# Substitutions in a minibinder for a ubiquitin-like domain-containing protein

Target sequence, possibly one domain of the protein: MQLILKCLNGSSSSMDVDHNTLILNVKKKVEKDLKIPVWQQTLIFMGSPLQEDKIIGDYPKIKDGTKLFIIVKKPESFQAVLNKFLRKYYSEEQCKTIVKEFMKNFEATVNNLSLDDLERMAIANLNEQ

Starting minibinder, 88 residues: SKLDAYIDAFVDLLESQLEEFLESFYPDKLEDEDIKDEIDEGIEELADEIKDYLSEYMSEDVFDEFLEYYDDDGSSASVAAKFLLLLL

The site spans two parts of the target. One is a surface of strands and loops that includes Leu8, Ile44, Phe69 and Ile71. The other is largely helical, with nonpolar side chains such as Phe78, Leu86, Ile98, Phe102 and Phe106.

Every structure here, and every gain, loss or tie, is a computational estimate rather than a measurement. Each variant is made from, and compared with, the current lead, meaning the best design so far. All substitutions are in the binder.

## 1. Q17R

Is Q17R a good idea or a bad idea for binding?

Prediction: Neither, really. Binding holds steady. In the binder's first helix, Gln17 hydrogen-bonds to target Thr109. Arginine keeps that bond and shifts its packing from Thr109 to target Phe106, apparently an even trade. The starting design remains the lead.

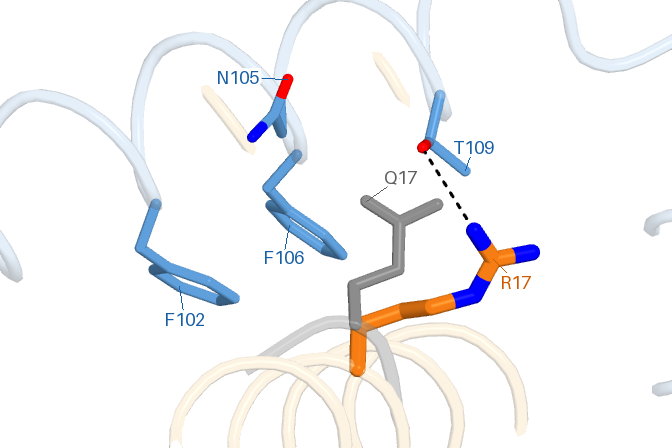
Q17R beside target Phe102, Asn105, Phe106 and Thr109, with the old side chain in gray, the new one in orange and target residues in blue. The close-ups each come from a single predicted structure, whose polar contacts are dashed; the text counts only contacts that most of the models share.

## 2. I50L + V62L

Is I50L + V62L deleterious to binding of the target?

Prediction: No, it is neutral. Position 50, in helix 3, still rests against target Phe78, and position 62, in helix 4, against target Leu8. These conservative swaps preserve both nonpolar contacts, and neither is kept.

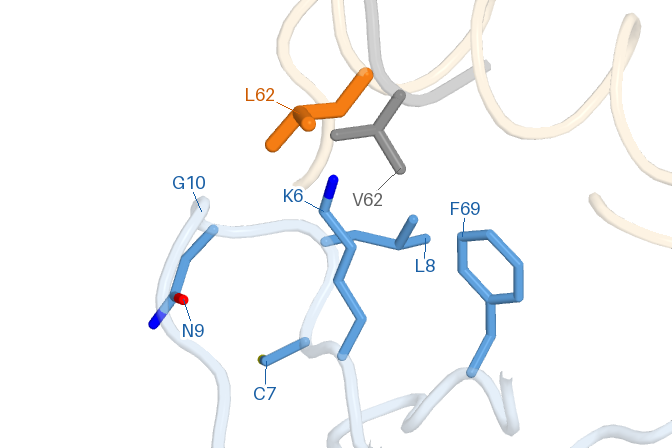
V62L with target Lys6, Cys7, Leu8, Asn9, Gly10 and Phe69.

## 3. S16E

Should I expect S16E to boost binding?

Prediction: No, expect no change. Neither serine nor glutamate at this helix 1 position makes a lasting contact with the target, so the new charge has no evident partner. The lead is unchanged.

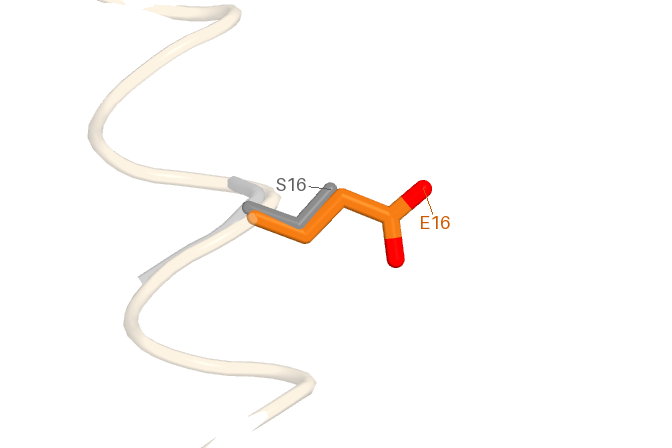
S16E, with no target residue near enough to draw.

## 4. Q17R + S76E

Q17R + S76E: good idea or bad idea?

Prediction: Good idea; affinity rises. Binder Arg17 gives up the glutamine's bond to target Thr109, lies against Phe106 and forms a salt bridge with Asp117, despite the target's like-charged Arg120 nearby. Position 76, in helix 5, has no stable target contact before or after.

Since Q17R alone is neutral, S76E seems to contribute, by itself or together with the arginine, but its contacts do not show how. Both substitutions enter the lead.

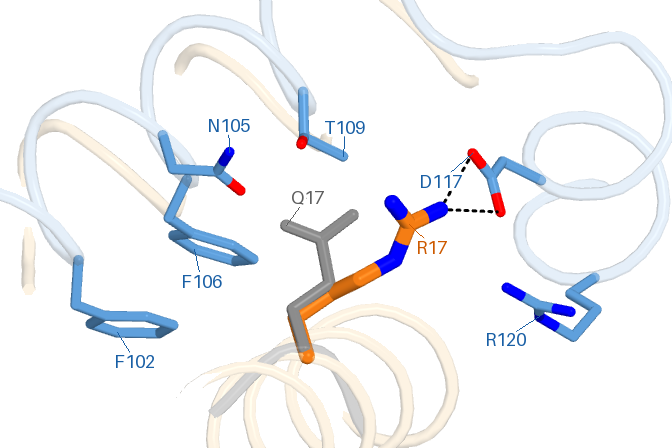
Q17R with target Phe102, Asn105, Phe106, Thr109, Asp117 and Arg120.

## 5. Y6M + S59L

Does Y6M + S59L harm binding?

Prediction: No, the effect is neutral. In helix 1, methionine loses the contact of binder Tyr6 with target Met121. In a binder loop, Leu59 retains the serine's backbone hydrogen bond to target Leu8 and adds contact with Asn9. The changes may cancel, or both may matter little. Neither is carried forward.

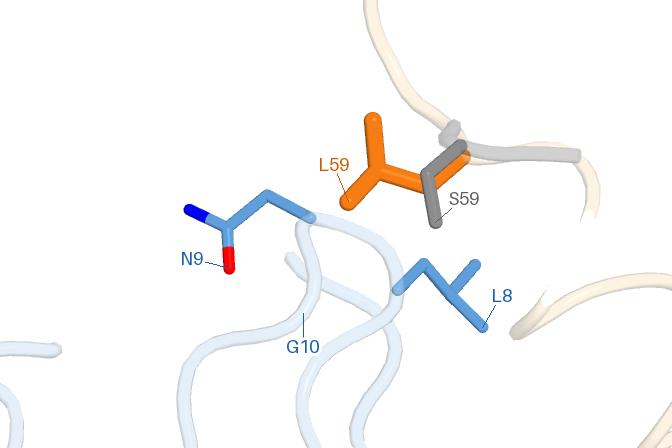
S59L with target Leu8, Asn9 and Gly10.

## 6. L87S

Should I expect L87S to strengthen binding?

Prediction: Yes, a boost is likely. Binder Leu87, in helix 5, touches target Leu8 and Ile71. Serine surrenders those contacts, but its backbone hydrogen-bonds to that of target Lys74. Elsewhere, binder Leu46 gains target Val81 and binder Tyr53 gains target Pro75. The smaller side chain may let the chain settle more favorably. L87S joins the lead.

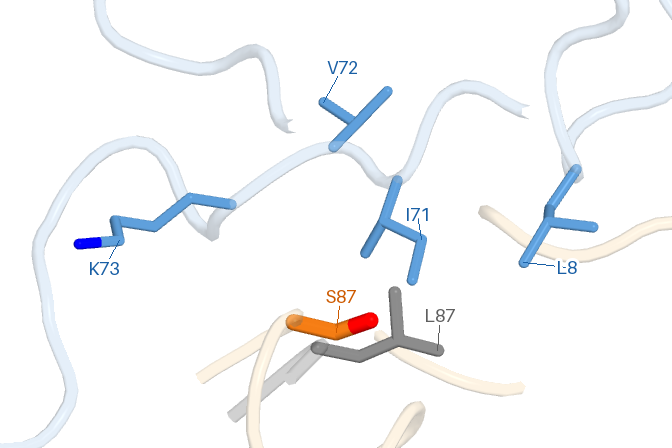
L87S with target Leu8, Ile71, Val72 and Lys73.

## 7. Y26F

Is Y26F a good or a bad idea?

Prediction: Neither; affinity stays about level. From the loop after helix 1, either ring contacts target Tyr90, Gln94 and Ile98, which suggests that the hydroxyl is dispensable. The lead keeps Tyr26.

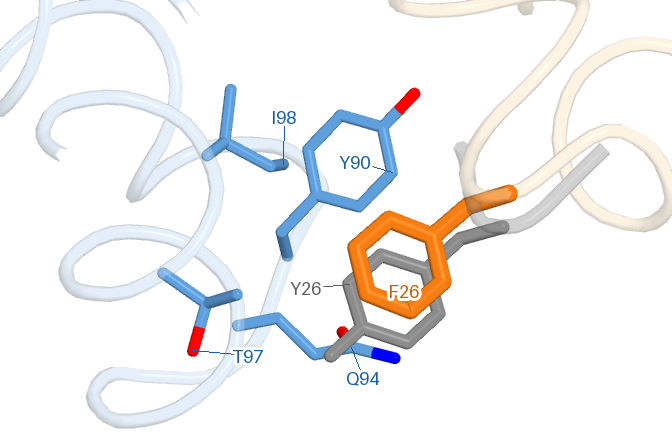
Y26F with target Tyr90, Gln94, Thr97 and Ile98.

## 8. L22F + M58V

Is L22F + M58V deleterious?

Prediction: Yes, severely. Binder Leu22, in helix 1, sits against target Leu86 and Ile98. Phenylalanine keeps Leu86 but trades Ile98 for Phe85 and Tyr90. In the loop after helix 3, valine only grazes target Leu8, which Met58 contacts well. A bulky ring may fit poorly, or the shorter side chain may leave a gap; the pair cannot separate these explanations. Both are discarded.

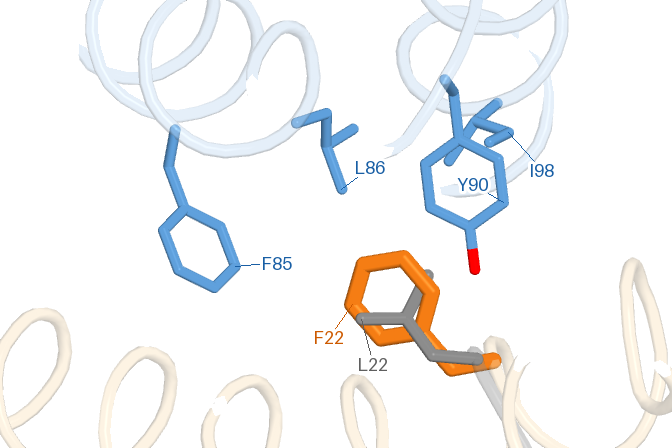
L22F with target Phe85, Leu86, Tyr90 and Ile98.

## 9. D4V + L14K

Should I expect a boost from D4V + L14K?

Prediction: No, expect a steep decline. Both positions are in helix 1. Binder Asp4 has no persistent contact, and valine only brushes target Gln129. Lys14 occupies the leucine's place among target Phe78, Phe102 and Phe106. Burying a charge among these rings is the likelier cause, though it is not tested alone. The lead stands.

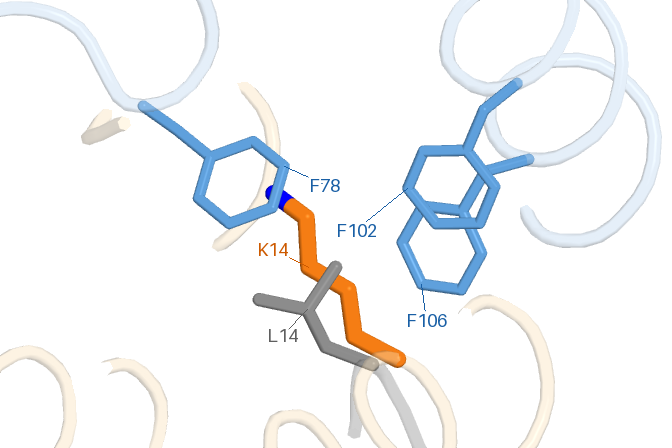
L14K with target Phe78, Phe102 and Phe106.

## 10. F25L + Y70N

F25L + Y70N: good idea or bad idea for binding?

Prediction: Good idea; binding strengthens. In helix 1, Leu25 keeps the phenylalanine's contact with target Ile98 but lets go of Thr97 and Glu101. In helix 4, Tyr70 lies against target Ile44, Met46 and Gly47 and hydrogen-bonds to the Met46 backbone. Asn70 packs only against Gly47 but bonds to the backbones of both Met46 and Gly47.

A compact amide may suit this target loop, although either substitution could account for the gain. Both enter the lead.

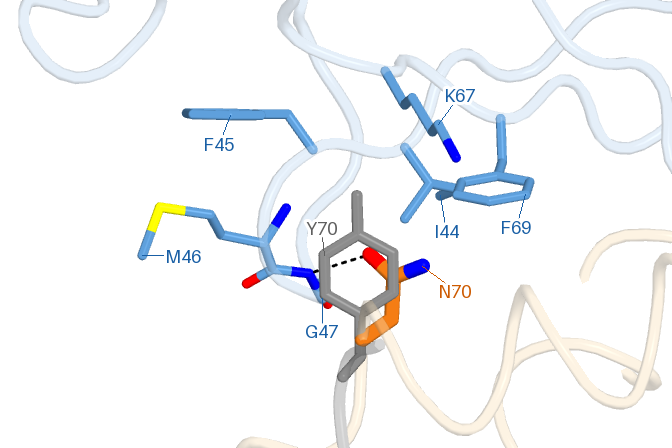
Y70N with target Ile44, Phe45, Met46, Gly47, Lys67 and Phe69.

## 11. S16E

Is S16E deleterious in the current lead?

Prediction: No, it is neutral here too. Binder position 16 still has no regular partner on the target with either side chain, and Ser16 stays.

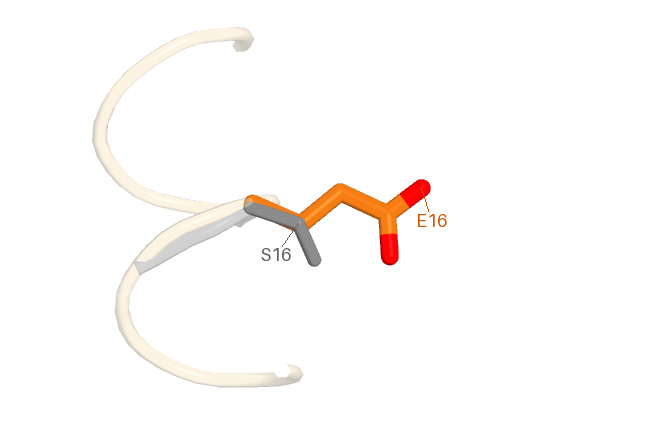
S16E, with no target residue within drawing range.

## 12. K29F + E65W

Should I expect K29F + E65W to improve binding?

Prediction: No, expect a large drop. Binder Lys29, in helix 2, hydrogen-bonds to the backbone of target Tyr89 and touches Tyr90. Phenylalanine touches both tyrosines but loses the bond. In helix 4, tryptophan contacts target Lys6, Lys67 and Phe69 but forfeits the salt bridges from Glu65 to both lysines. Binder Glu38 also loses its bond to target Tyr89. Aromatic packing seems a poor replacement for these polar links taken together. Neither substitution is kept.

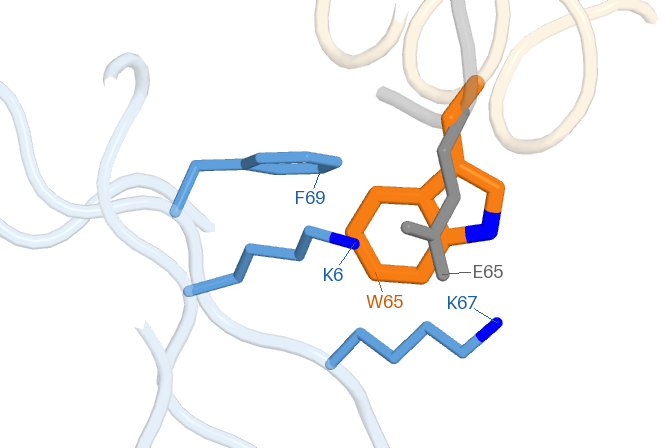
E65W with target Lys6, Lys67 and Phe69.

## 13. L25V + L88K

Is L25V + L88K a good idea or a bad one?

Prediction: Bad idea; binding falls sharply. At binder position 25, the shorter valine scarcely reaches target Ile98. The binder's terminal Leu88 rests on target Phe78 and shares a backbone hydrogen bond with it. Lysine loses that hold and only skims target Lys74, Ser77 and Phe78. Either loosened contact could explain the decline, and both leucines stay.

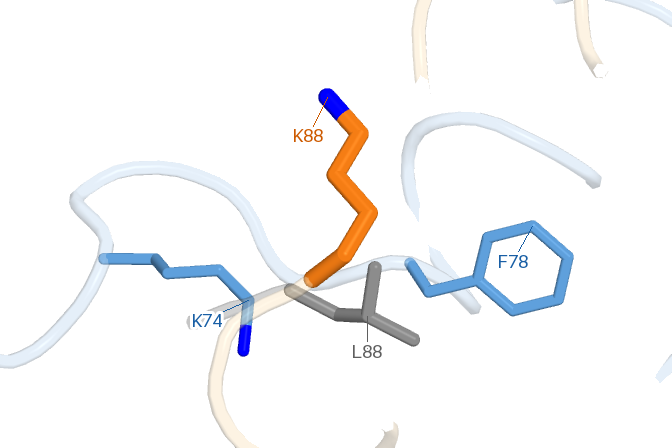
L88K with target Lys74 and Phe78.

## 14. I39T + E49Y

Is I39T + E49Y detrimental to binding?

Prediction: Yes, strongly. In helix 3, Ile39 nestles against target Phe85, Tyr89 and Tyr90, whereas the smaller, polar threonine makes only glancing contact with the first two. Further along, Tyr49 leans on target Val81, which the glutamate hardly reaches. Binder Glu38 again loses its bond to target Tyr89. Weaker packing at the aromatic cluster is a plausible cause, but it is not isolated. The lead is unchanged.

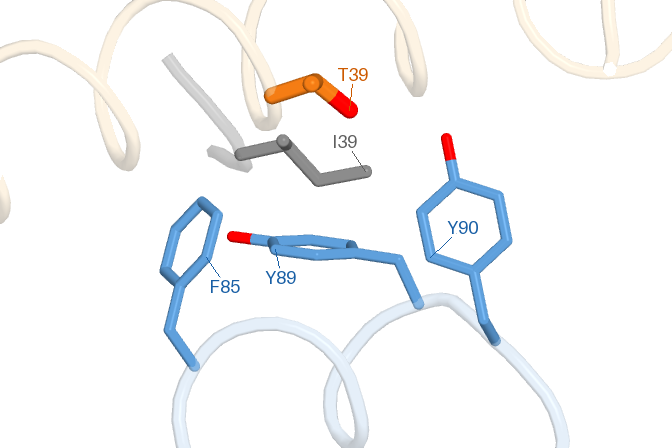
I39T with target Phe85, Tyr89 and Tyr90.

## 15. Y6P

Should I expect Y6P to boost binding?

Prediction: No, expect a decline. Neither residue holds a consistent target contact in this comparison, so contacts do not explain the result. Proline lacks a backbone NH and may disturb the binder's first helix, which would fit the tolerance of helix-friendly methionine in variant 5. Tyr6 stays.

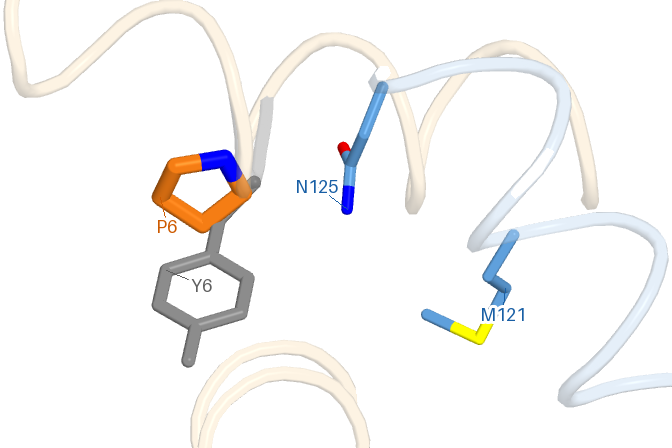
Y6P with target Met121 and Asn125.

## 16. L22Q

L22Q: good idea or bad idea?

Prediction: Bad idea; binding drops. Binder Leu22 now fits among target Leu86, Tyr90 and Ile98. Glutamine exchanges that packing for a hydrogen bond to Tyr90, apparently too little compensation in such a greasy spot. Together with variant 8, this suggests that the site favors a medium-sized aliphatic residue. Leu22 stays.

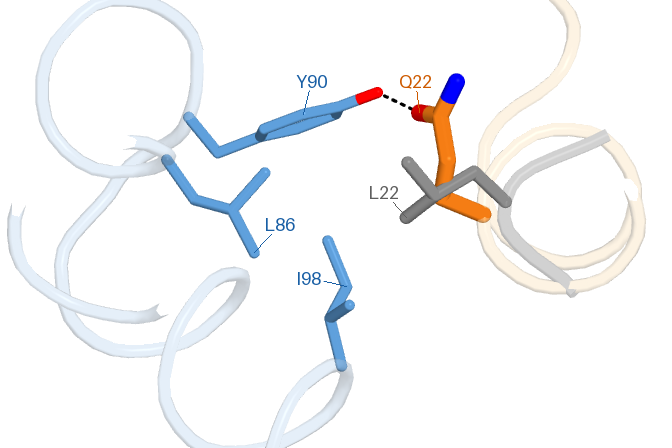
L22Q with target Leu86, Tyr90 and Ile98.

## 17. V62A

Is V62A deleterious to binding of the target?

Prediction: No, it is advantageous. Alanine keeps the valine's contact with target Leu8 and drops the one with Phe69. Meanwhile, binder Glu49 gains a salt bridge to target Lys74, binder Tyr53 meets target Lys73, and binder Ala5 meets target Glu128. The small side chain may permit a better overall seating. Simple crowding is a doubtful explanation, since the larger leucine is tolerated in variant 2. V62A joins the lead.

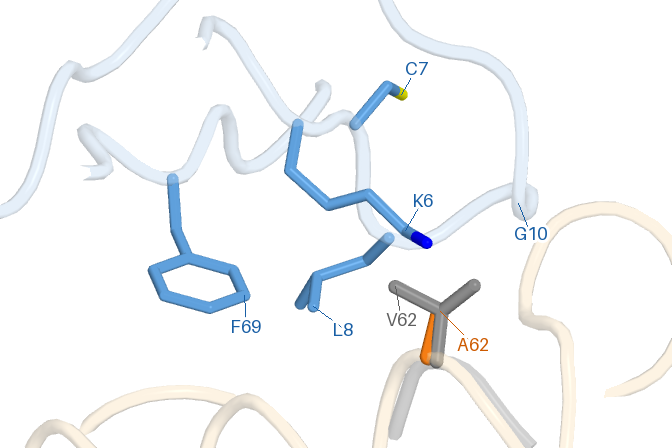
V62A with target Lys6, Cys7, Leu8, Gly10 and Phe69.

## 18. E49Q + Y69H

Should I expect E49Q + Y69H to raise affinity?

Prediction: No, expect it to fall. Uncharged glutamine loses the salt bridge from binder Glu49 to target Lys74. In helix 4, histidine keeps the contacts of Tyr69 with target Lys67 and Phe69. Binder Tyr53 also loses its hydrogen bonds to the backbone of target Val72 and Lys73. The missing polar links may explain the decline, though Y69H could contribute. Neither substitution is kept.

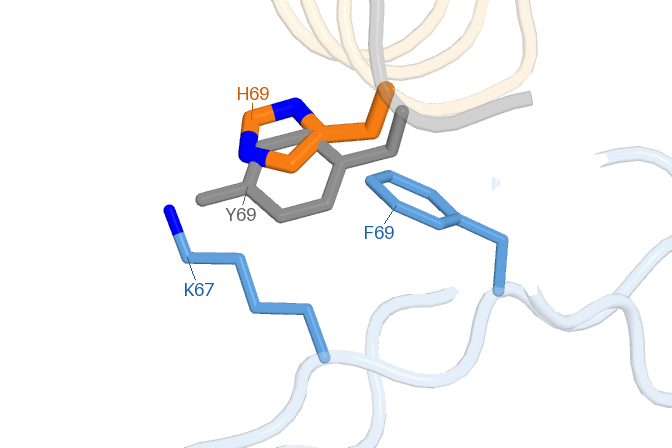
Y69H with target Lys67 and Phe69.

## The final design

The overall best is variant 17, which carries Q17R + F25L + V62A + Y70N + S76E + L87S. It is predicted to bind far better than the starting design, and its interface is modelled with confidence.

Final sequence: SKLDAYIDAFVDLLESRLEEFLESLYPDKLEDEDIKDEIDEGIEELADEIKDYLSEYMSEDAFDEFLEYNDDDGSEASVAAKFLLLSL

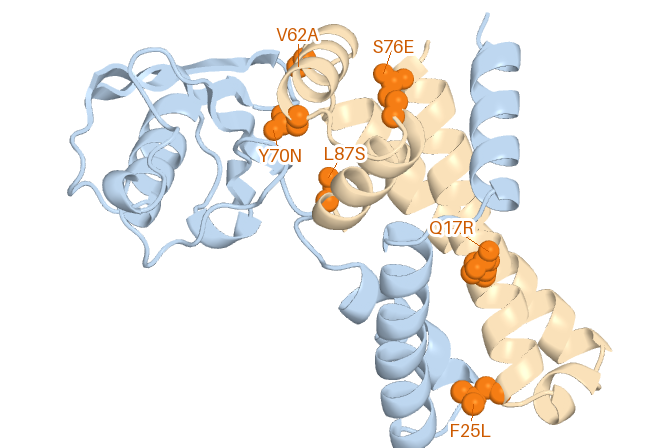
The final complex, with the target in pale blue, the binder in pale orange and the side chains that differ from the start as orange spheres.

## What this target wants from a binder

On the target's helices, the predictions favor well-fitted nonpolar side chains. Binder Leu14 sits among target Phe78, Phe102 and Phe106, supported by binder Phe10, Leu13, Leu18 and Phe21. Binder Leu22 and Leu25 cover target Ile98, Ile39 meets target Tyr89 and Tyr90, and Leu88 holds target Phe78. Position 26 accepts tyrosine or phenylalanine.

Around the target's strands, the favored design combines nonpolar contacts from Met58, Phe66 and Phe83 with small residues at binder positions 62 and 87. Binder Tyr53 and Asn70 hydrogen-bond to the target backbone. It also pairs charges: binder Arg17 with target Asp117, binder Glu49 with target Lys74, and binder Glu65 with target Lys6 and Lys67. Glu76 accompanies a predicted gain without a direct contact.

The predictions argue against glutamine at binder position 22 and proline at position 6. With less certainty, because the evidence comes from paired substitutions, they disfavor lysine at 14 or 88, phenylalanine at 22, shorter side chains at 25, 39 or 58, and loss of the polar links at 29, 49 or 65.